Designing a nanobody against a Bradyrhizobium PilZ domain protein

The target is a PilZ domain-containing protein from Bradyrhizobium, and the sequence used here may cover just one domain of it.

Target sequence: MEQKGSHSTRIPKSGSISFGHSKADCLIRSISAYGAALDIVGDGKIPDDFALTVIPDGDLRRCAVVWRKDKRIAVAFY

Starting nanobody: EVQLVESGGGLVQAGGSLRLSCVASGISISGDILAWYRQPPGNERDWVATIDDDDTRYADSVKGRFTVSRDNAKNTLYLQMNSLEPEDTATYYCWDIDNNIWGQGTLVTVSS

Co-folded model of the target and the binder:
């Protein structure tokens, strides 16, 4: 198995995904001004468009899903 | 040092083709979600394509013309750009989403 050179020393931040009247929890593996990688908590289905709030202090960010597999989702912010 | 380095940009006529490369050093990109973004002159950085293993996705504006691929043995991400249009003029960036590392960009200019 190839070794990844990750140097993250931070505990992943939590996020809240909102779509319609529904919410889902996620862990934010990475985030930039342009997009994020998320791990979905729980078994709910997540649509291709949603709002993300970075807990505890983030604003709502509009997200378009640009890739998904199982509970891993990558999004672009627009 | 961990870095991604894009190359392959340049000046090309409309209708032409270019292949961009993004070579990673200091990390392995195997198993990572990787993306191409572009920043047209005077505009914000826009998503182009994403790849994980064999799964790919494309922005509507490039679908059918651009192909993202990877060679894990060479630690390299590629973007094959065909049927280029002047609107494809931009600085192209690669992004390792999992490690949150960006390249410095390579400029593509498509002339009429």
């Amino acid at each position: 198995m190839e070794q990844k050179g990750s140097h993250s020393t931070r505990i992943p931040k939590s996020g809240s995904i909102s779509f319609g009247h529904s919410k889902a929890d996620c862990l934010i593996r990475s985030i930039s001004a342009y997009g994020a990688a998320l791990d979905i908590v729980g078994d709910g289905k997540i649509p291709d468009d949603f709002a993300l709030t970075v807990i505890p202090d983030g604003d709502l960010r509009r997200c378009a899903v640009v890739w998904r597999k199982d509970k891993r989702i990558a999004v672009a912010f627009y | 040092e961990v870095q991604l380095v894009e190359s392959g940009g340049g000046l090309v006529q409309a209708g032409g083709s270019l292949r961009l490369s993004c070579v990673a050093s200091g990390i392995s990109i195997s198993g990572d979600i990787l993306a191409w973004y572009r920043q047209p002159p005077g505009n914000e950085r826009d998503w182009v394509a994403t790849i994980d293993d064999d799964d790919t996705r494309y922005a509507d504006s490039v679908k059918g013309r651009f192909t993202v691929s990877r060679d894990n043995a060479k630690n390299t991400l590629y973007l094959q750009m065909n049927s280029l249009e002047p609107e494809d003029t931009a600085t192209y960036y690669c992004w390792d989403i999992d490690n949150n590392i960006w390249g410095q960009g390579t400029l593509v200019t498509v002339s009429s």

The site lies mostly on the target's strands. It includes a stretch from Ser30 to Ala37, with Tyr34 on a loop, the hydrophobic pair Val66 and Trp67, and the positively charged Arg68 and Arg72. The nanobody meets it with framework residues and its three binding loops, CDR1, CDR2 and CDR3. Residues are numbered sequentially along each chain, without an antibody numbering scheme.

All structures and binding effects here are model predictions, so experiments might tell a different story. Each round makes one change to the parent, the best design so far.

Round 1. What does R57V, a small hydrophobic residue in place of a long charged one, do in CDR2? Result: Computed binding goes down. The parent's Arg57 rests against target Val66, while the valine variant has no reliably predicted placement on the target. Lost packing may contribute, but there are no new contacts to check that against.

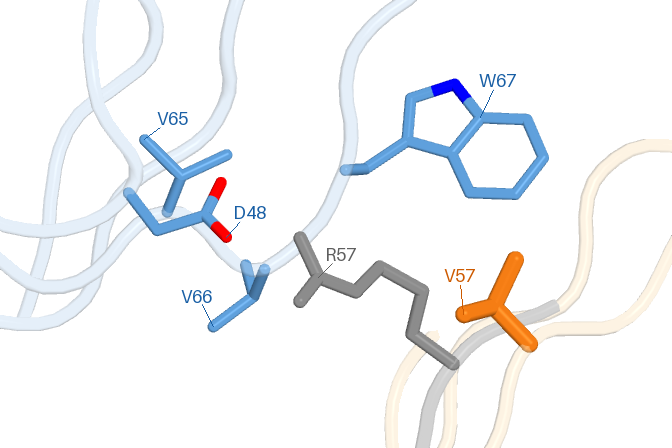
R57V near target Val65, Val66 and Trp67, with the old side chain in gray, the new one in orange and target residues in blue. Here and below, any dashes link polar atoms that lie close in one sampled model; the text follows the consensus of the predictions, so the two can differ.

Round 2. How does D32G in CDR1 fare? Result: It sends computed binding down. The binder's Asp32 has no consistent contact with the target, and the variant's position is uncertain, so contacts do not explain the loss. Glycine may make the loop more flexible.

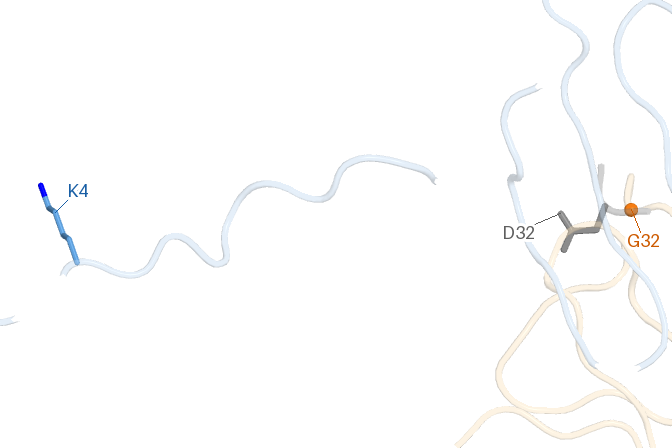
D32G, shown with target Lys4.

Round 3. What happens when I33Y puts an aromatic ring in CDR1? Result: Computed binding goes down sharply. In the parent, Ile33 lies against target Trp67 and Arg72. With tyrosine, no dependable arrangement of the complex emerges, possibly because the ring is too bulky for that space.

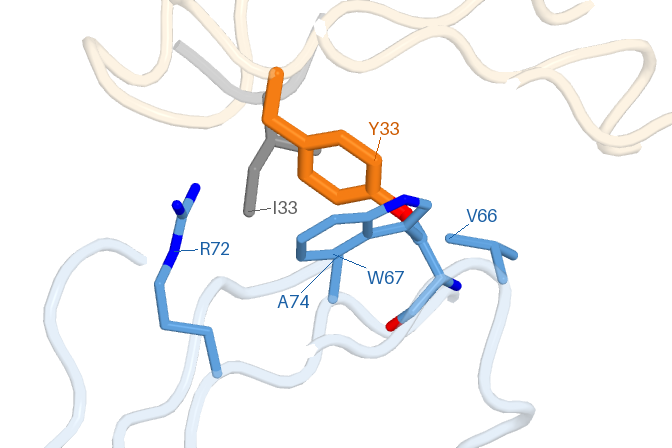
I33Y among target Val66, Trp67, Arg72 and Ala74.

Round 4. What follows from removing a CDR3 side chain with I97G? Result: Computed binding drops. The binder's Ile97 touches target Ala37 and makes a backbone hydrogen bond to target Ser30. Glycine could in principle keep that bond, but the variant cannot be placed with confidence, perhaps because it loses packing and loosens the loop.

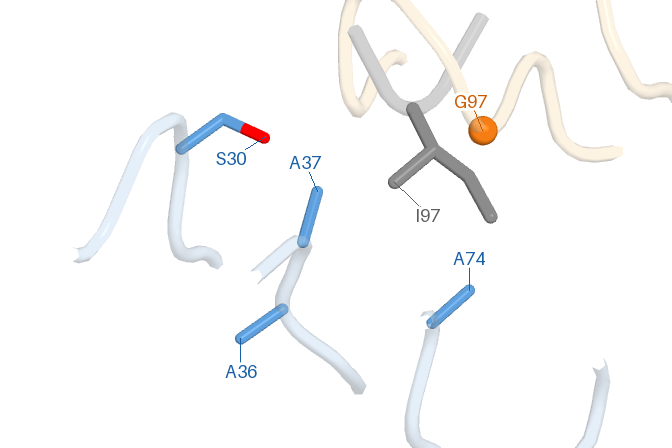
I97G with target Ser30, Ala36, Ala37 and Ala74.

Round 5. And W95E, also in CDR3? Result: This change takes computed binding down. The parent's Trp95 covers target Ser32 and Gly35, small residues that leave room for a broad ring. Charged glutamate is probably a poor substitute on that surface, though its own contacts cannot be established.

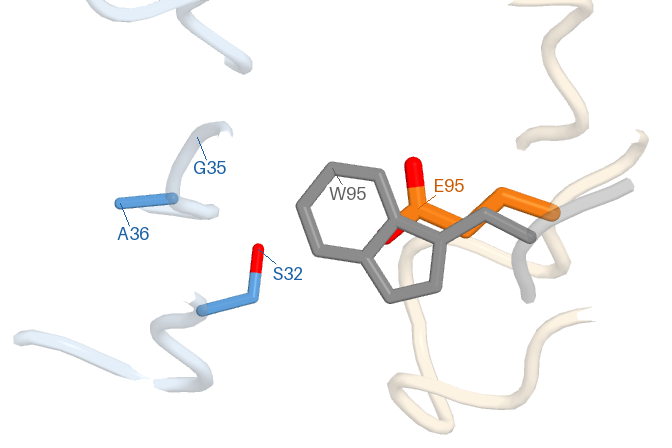
W95E beside target Ser32, Gly35 and Ala36.

Round 6. What is the effect of D55G in CDR2? Result: Computed binding goes down, leaving the starting design as the parent. Its Asp55 only grazes target Trp67, and the glycine variant has no well-defined binding position. So light a contact explains little, and an effect on loop shape is possible.

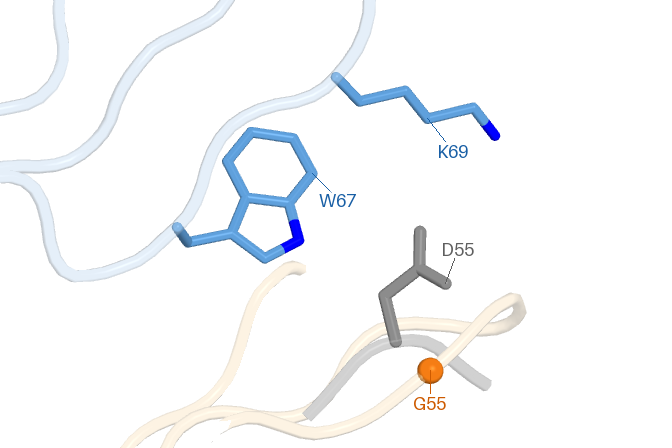
D55G near target Trp67 and Lys69.

Round 7. How does the design respond to D52H in the same loop? Result: Computed binding goes up, and this variant becomes the parent. Both the old aspartate and the new histidine sit against target Trp67. The partner is unchanged, so the likely advantage is chemical: a largely neutral ring suits a tryptophan surface better than a carboxylate, which prefers water.

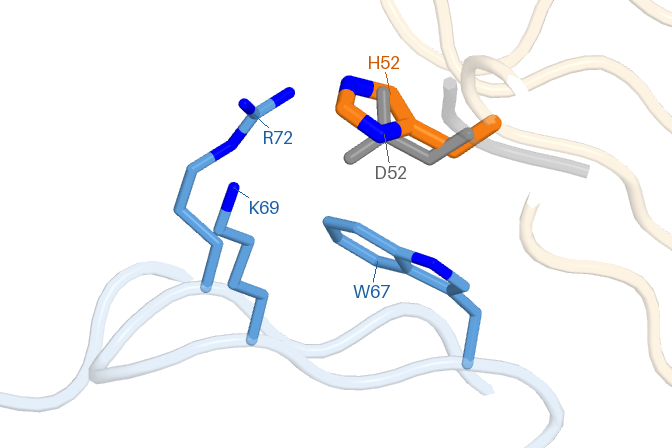
D52H with target Trp67, Lys69 and Arg72.

Round 8. What comes of adding a positive charge to CDR1 with G31R? Result: Computed binding stays about level, and the parent is kept. Its Gly31 just brushes target Arg72, while the new arginine finds no lasting partner, so the extra side chain appears to add nothing to the interface.

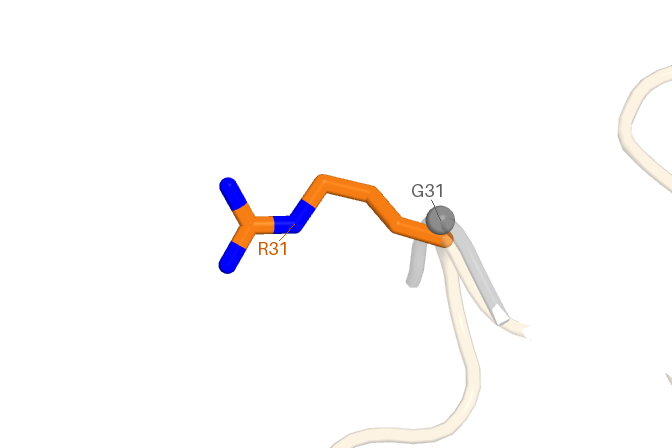
G31R, with no target residue close enough to be drawn.

Round 9. What does R57V do in a parent that carries His52? Result: Computed binding goes up by a large margin, and the change is carried forward. The binder's Arg57 contacts target Val66 but also lies near target Arg68, a like charge. Valine removes that likely repulsion and nestles against both Val66 and Trp67. Elsewhere, binder Thr50 gains a hydrogen bond to the Val66 backbone, and binder Trp95 gains contact with target Ser32. The same change lowers computed binding in round 1, and the two parents differ only at position 52, so its effect depends on that residue.

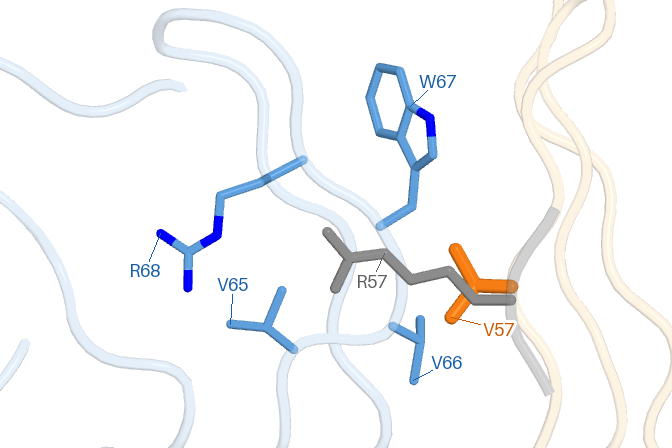
R57V alongside target Val65, Val66, Trp67 and Arg68.

Round 10. What about I33L, which moves a side-chain branch in CDR1? Result: Computed binding rises, and Leu33 joins the parent. Isoleucine and leucine both lean on target Trp67, so the contacts alone do not explain the gain. Leucine has the same size and hydrophobic character, and its shape may simply fit the ring better.

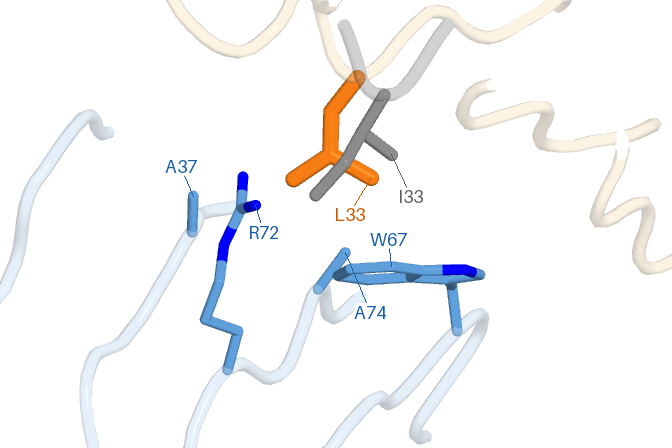
I33L among target Ala37, Trp67, Arg72 and Ala74.

Round 11. How does T50Q, a longer polar side chain in CDR2, fare? Result: Computed binding falls steeply. The parent's Thr50 hydrogen-bonds to the backbone of target Val66 and touches target Trp67. Glutamine keeps the Trp67 contact but loses the bond, and binder Val57 comes away from both target residues. The longer side chain seems to disrupt its neighbor's fit as well as its own.

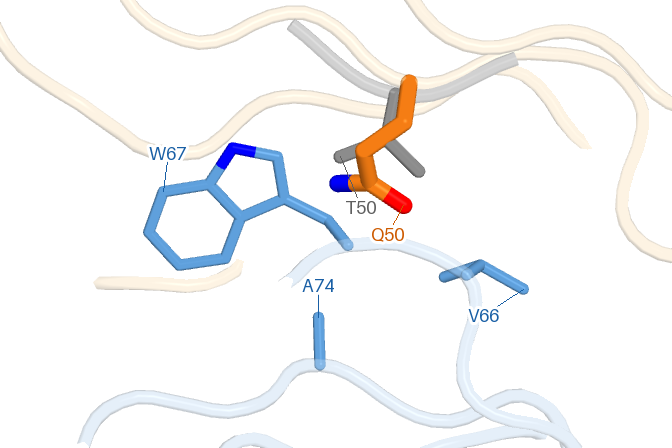
T50Q with target Val66, Trp67 and Ala74.

Round 12. What happens when D98Q makes a CDR3 residue neutral? Result: Computed binding goes far down. The binder's Asp98 forms a salt bridge with target Arg72, which uncharged glutamine cannot reproduce. The variant has no trustworthy placement, suggesting that the charge pair helps hold the nanobody in position.

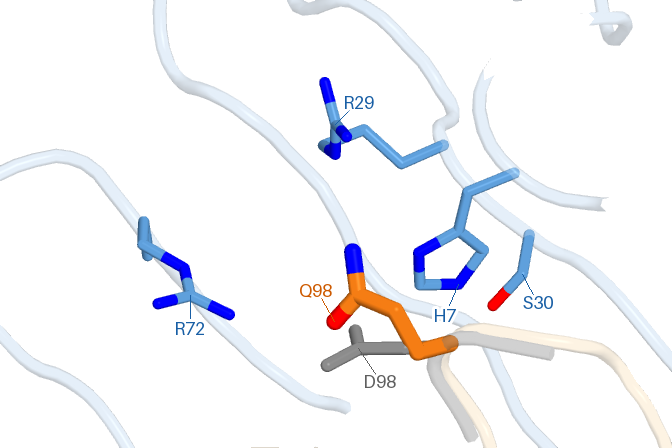
The D98Q variant laid onto the parent's pose, with target His7, Arg29, Ser30 and Arg72.

Round 13. What does S30L do in CDR1? Result: Computed binding is essentially unchanged, so the parent stays. Neither serine nor leucine at binder position 30 keeps in touch with the target, and a hydrophobic side chain presumably offers little without a surface to cover.

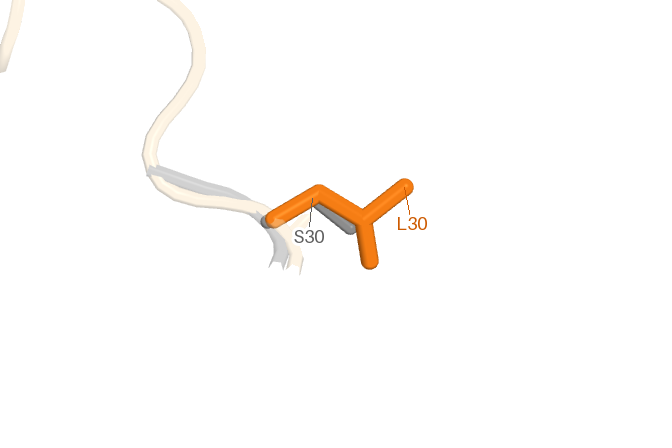
S30L with the old binder laid onto the new pose and no target residue near enough to draw.

Round 14. How does L33T in CDR1 turn out? Result: It brings computed binding down a long way. Threonine still contacts target Trp67, as leucine does, but it is smaller and more polar and probably covers the ring less well. Together with the tyrosine and isoleucine results, this points to a preference for a medium-sized aliphatic side chain.

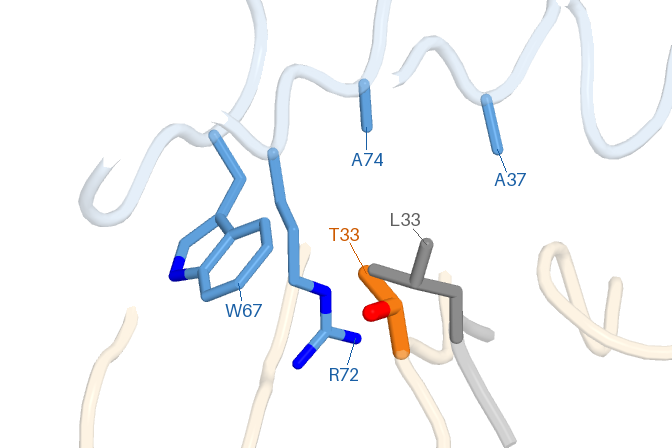
L33T among target Ala37, Trp67, Arg72 and Ala74.

Round 15. What is the effect of removing a CDR1 hydroxyl with S30A? Result: Computed binding holds roughly steady, and the change is not kept. Like serine and leucine, alanine makes no persistent target contact here, which fits a position outside the working interface.

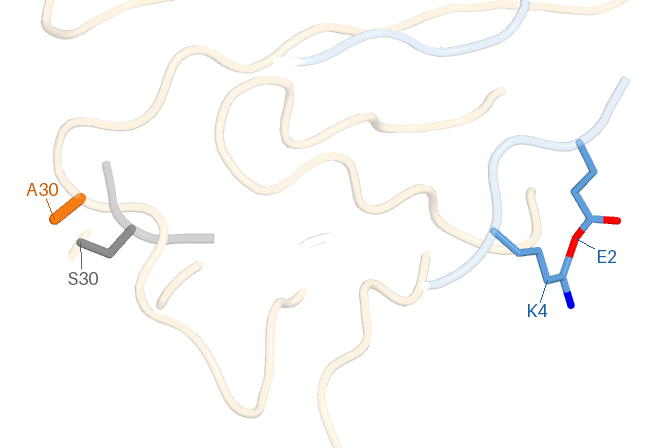
S30A, shown with target Glu2 and Lys4.

Round 16. And S28R, earlier in that loop? Result: Computed binding hardly moves. The parent's Ser28 makes only glancing contact with target Lys4, and arginine establishes no regular contact in its place. There seems to be little to lose or gain, and serine stays.

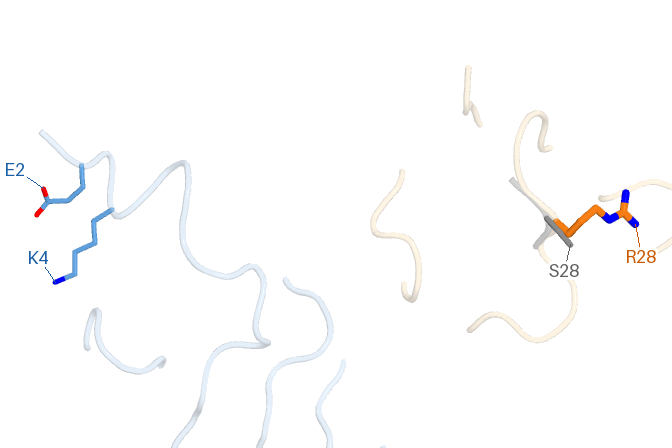
S28R, shown with target Glu2 and Lys4.

Round 17. What comes of lengthening an acidic CDR1 side chain with D32E? Result: Computed binding remains about the same, and the parent keeps Asp32. That residue now skims target Lys4, but glutamate forms no stable interaction despite its longer reach. Set beside the glycine result in an earlier parent, this hints that charge or loop shape matters more here than direct contact.

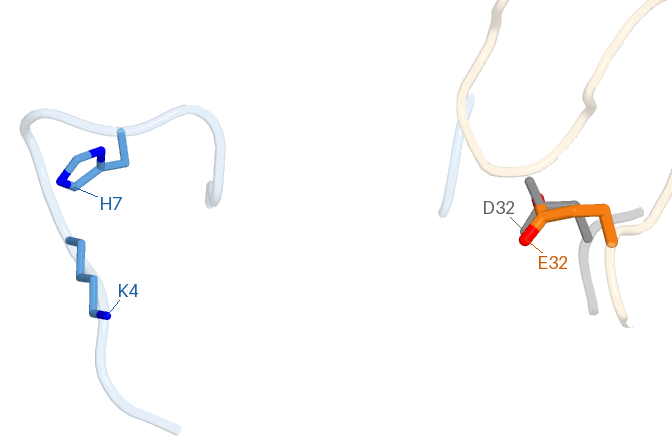
D32E with target Lys4 and His7.

Round 18. How does the design respond to V57N, a polar replacement in CDR2? Result: Computed binding shows little change, and valine is retained. Valine lies against target Val66 and Trp67. Asparagine keeps only the Val66 contact and adds a hydrogen bond to that residue's backbone, while binder Thr50 loses its own bond there. These gains and losses may cancel. That both neutral residues serve suggests that removing arginine accounts for much of the gain in round 9.

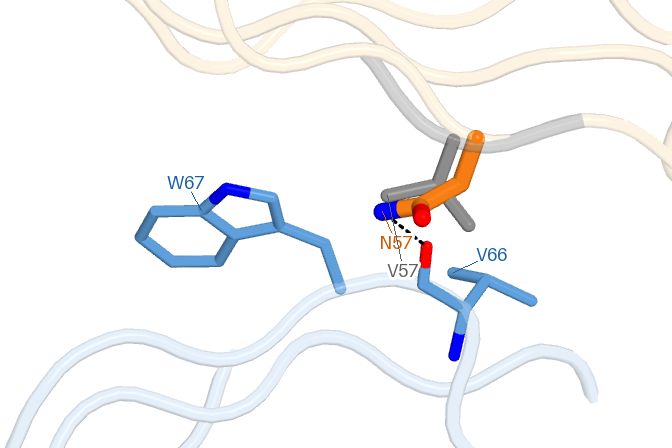
V57N beside target Val66 and Trp67.

Round 19. What does D98P, a proline in CDR3, do? Result: Computed binding goes down heavily, and the parent stands. The salt bridge from binder Asp98 to target Arg72 disappears, and proline makes no sustained contact to replace it. Proline may also distort the loop, but the large drop with glutamine makes the lost charge the simplest shared explanation.

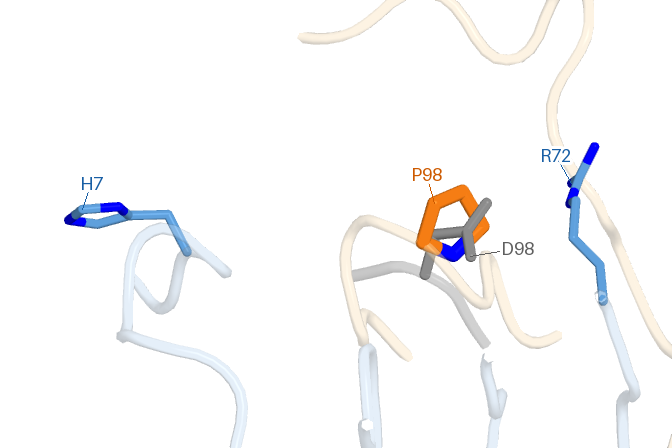
D98P with target His7 and Arg72.

The best design overall is the one from round 10. It carries I33L, D52H and R57V, its computed binding is far above that of the start, and its interface is predicted with confidence.

Final nanobody: EVQLVESGGGLVQAGGSLRLSCVASGISISGDLLAWYRQPPGNERDWVATIHDDDTVYADSVKGRFTVSRDNAKNTLYLQMNSLEPEDTATYYCWDIDNNIWGQGTLVTVSS

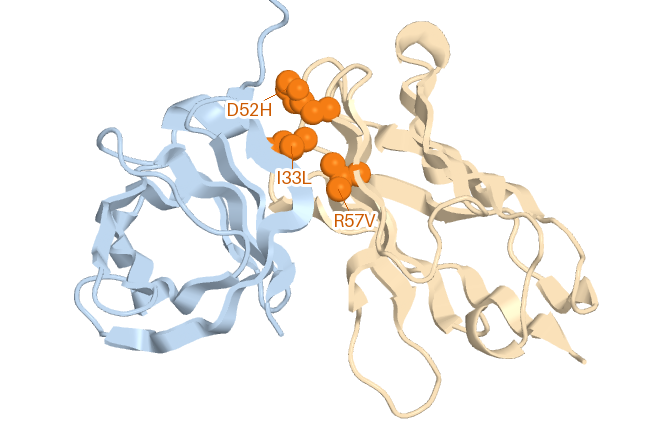
The whole final complex, with the target in pale blue, the binder in pale orange and the side chains changed by I33L, D52H and R57V as orange spheres.

So what does this target want from a binder? The predictions favor close-fitting, mostly uncharged side chains around target Val66 and Trp67. On the binder, that means leucine at 33, histidine over aspartate at 52, and a compact threonine at 50 that can hydrogen-bond to the target backbone. With His52 present, position 57 does better with a small neutral residue, valine or asparagine, than with an arginine close to target Arg68. Binder Asp55 adds a hydrogen bond to Trp67 in the final model.

In CDR3, the predictions favor a negatively charged Asp98 opposite target Arg72, the broad ring of Trp95 over target Ser32 and Gly35, and isoleucine over glycine at 97, whose backbone bonds to target Ser30. Binder Asn100 bonds to the backbone of target Ile31. From the framework, Tyr37, Arg45 and Trp102 gather around target Tyr34, while Trp47 meets target Val66 and Ala76. Asn100 and these framework residues are never varied, so their preferences remain untested.

The changes to avoid, by these predictions, are a bulky aromatic or small polar residue at binder position 33, the longer glutamine at 50, an acid at 95, loss of the charge at 98, and glycine at 32, 55 or 97. The substitutions tried at 28, 30 and 31 make little difference, and the gains in computed binding all come from residues that face target Trp67.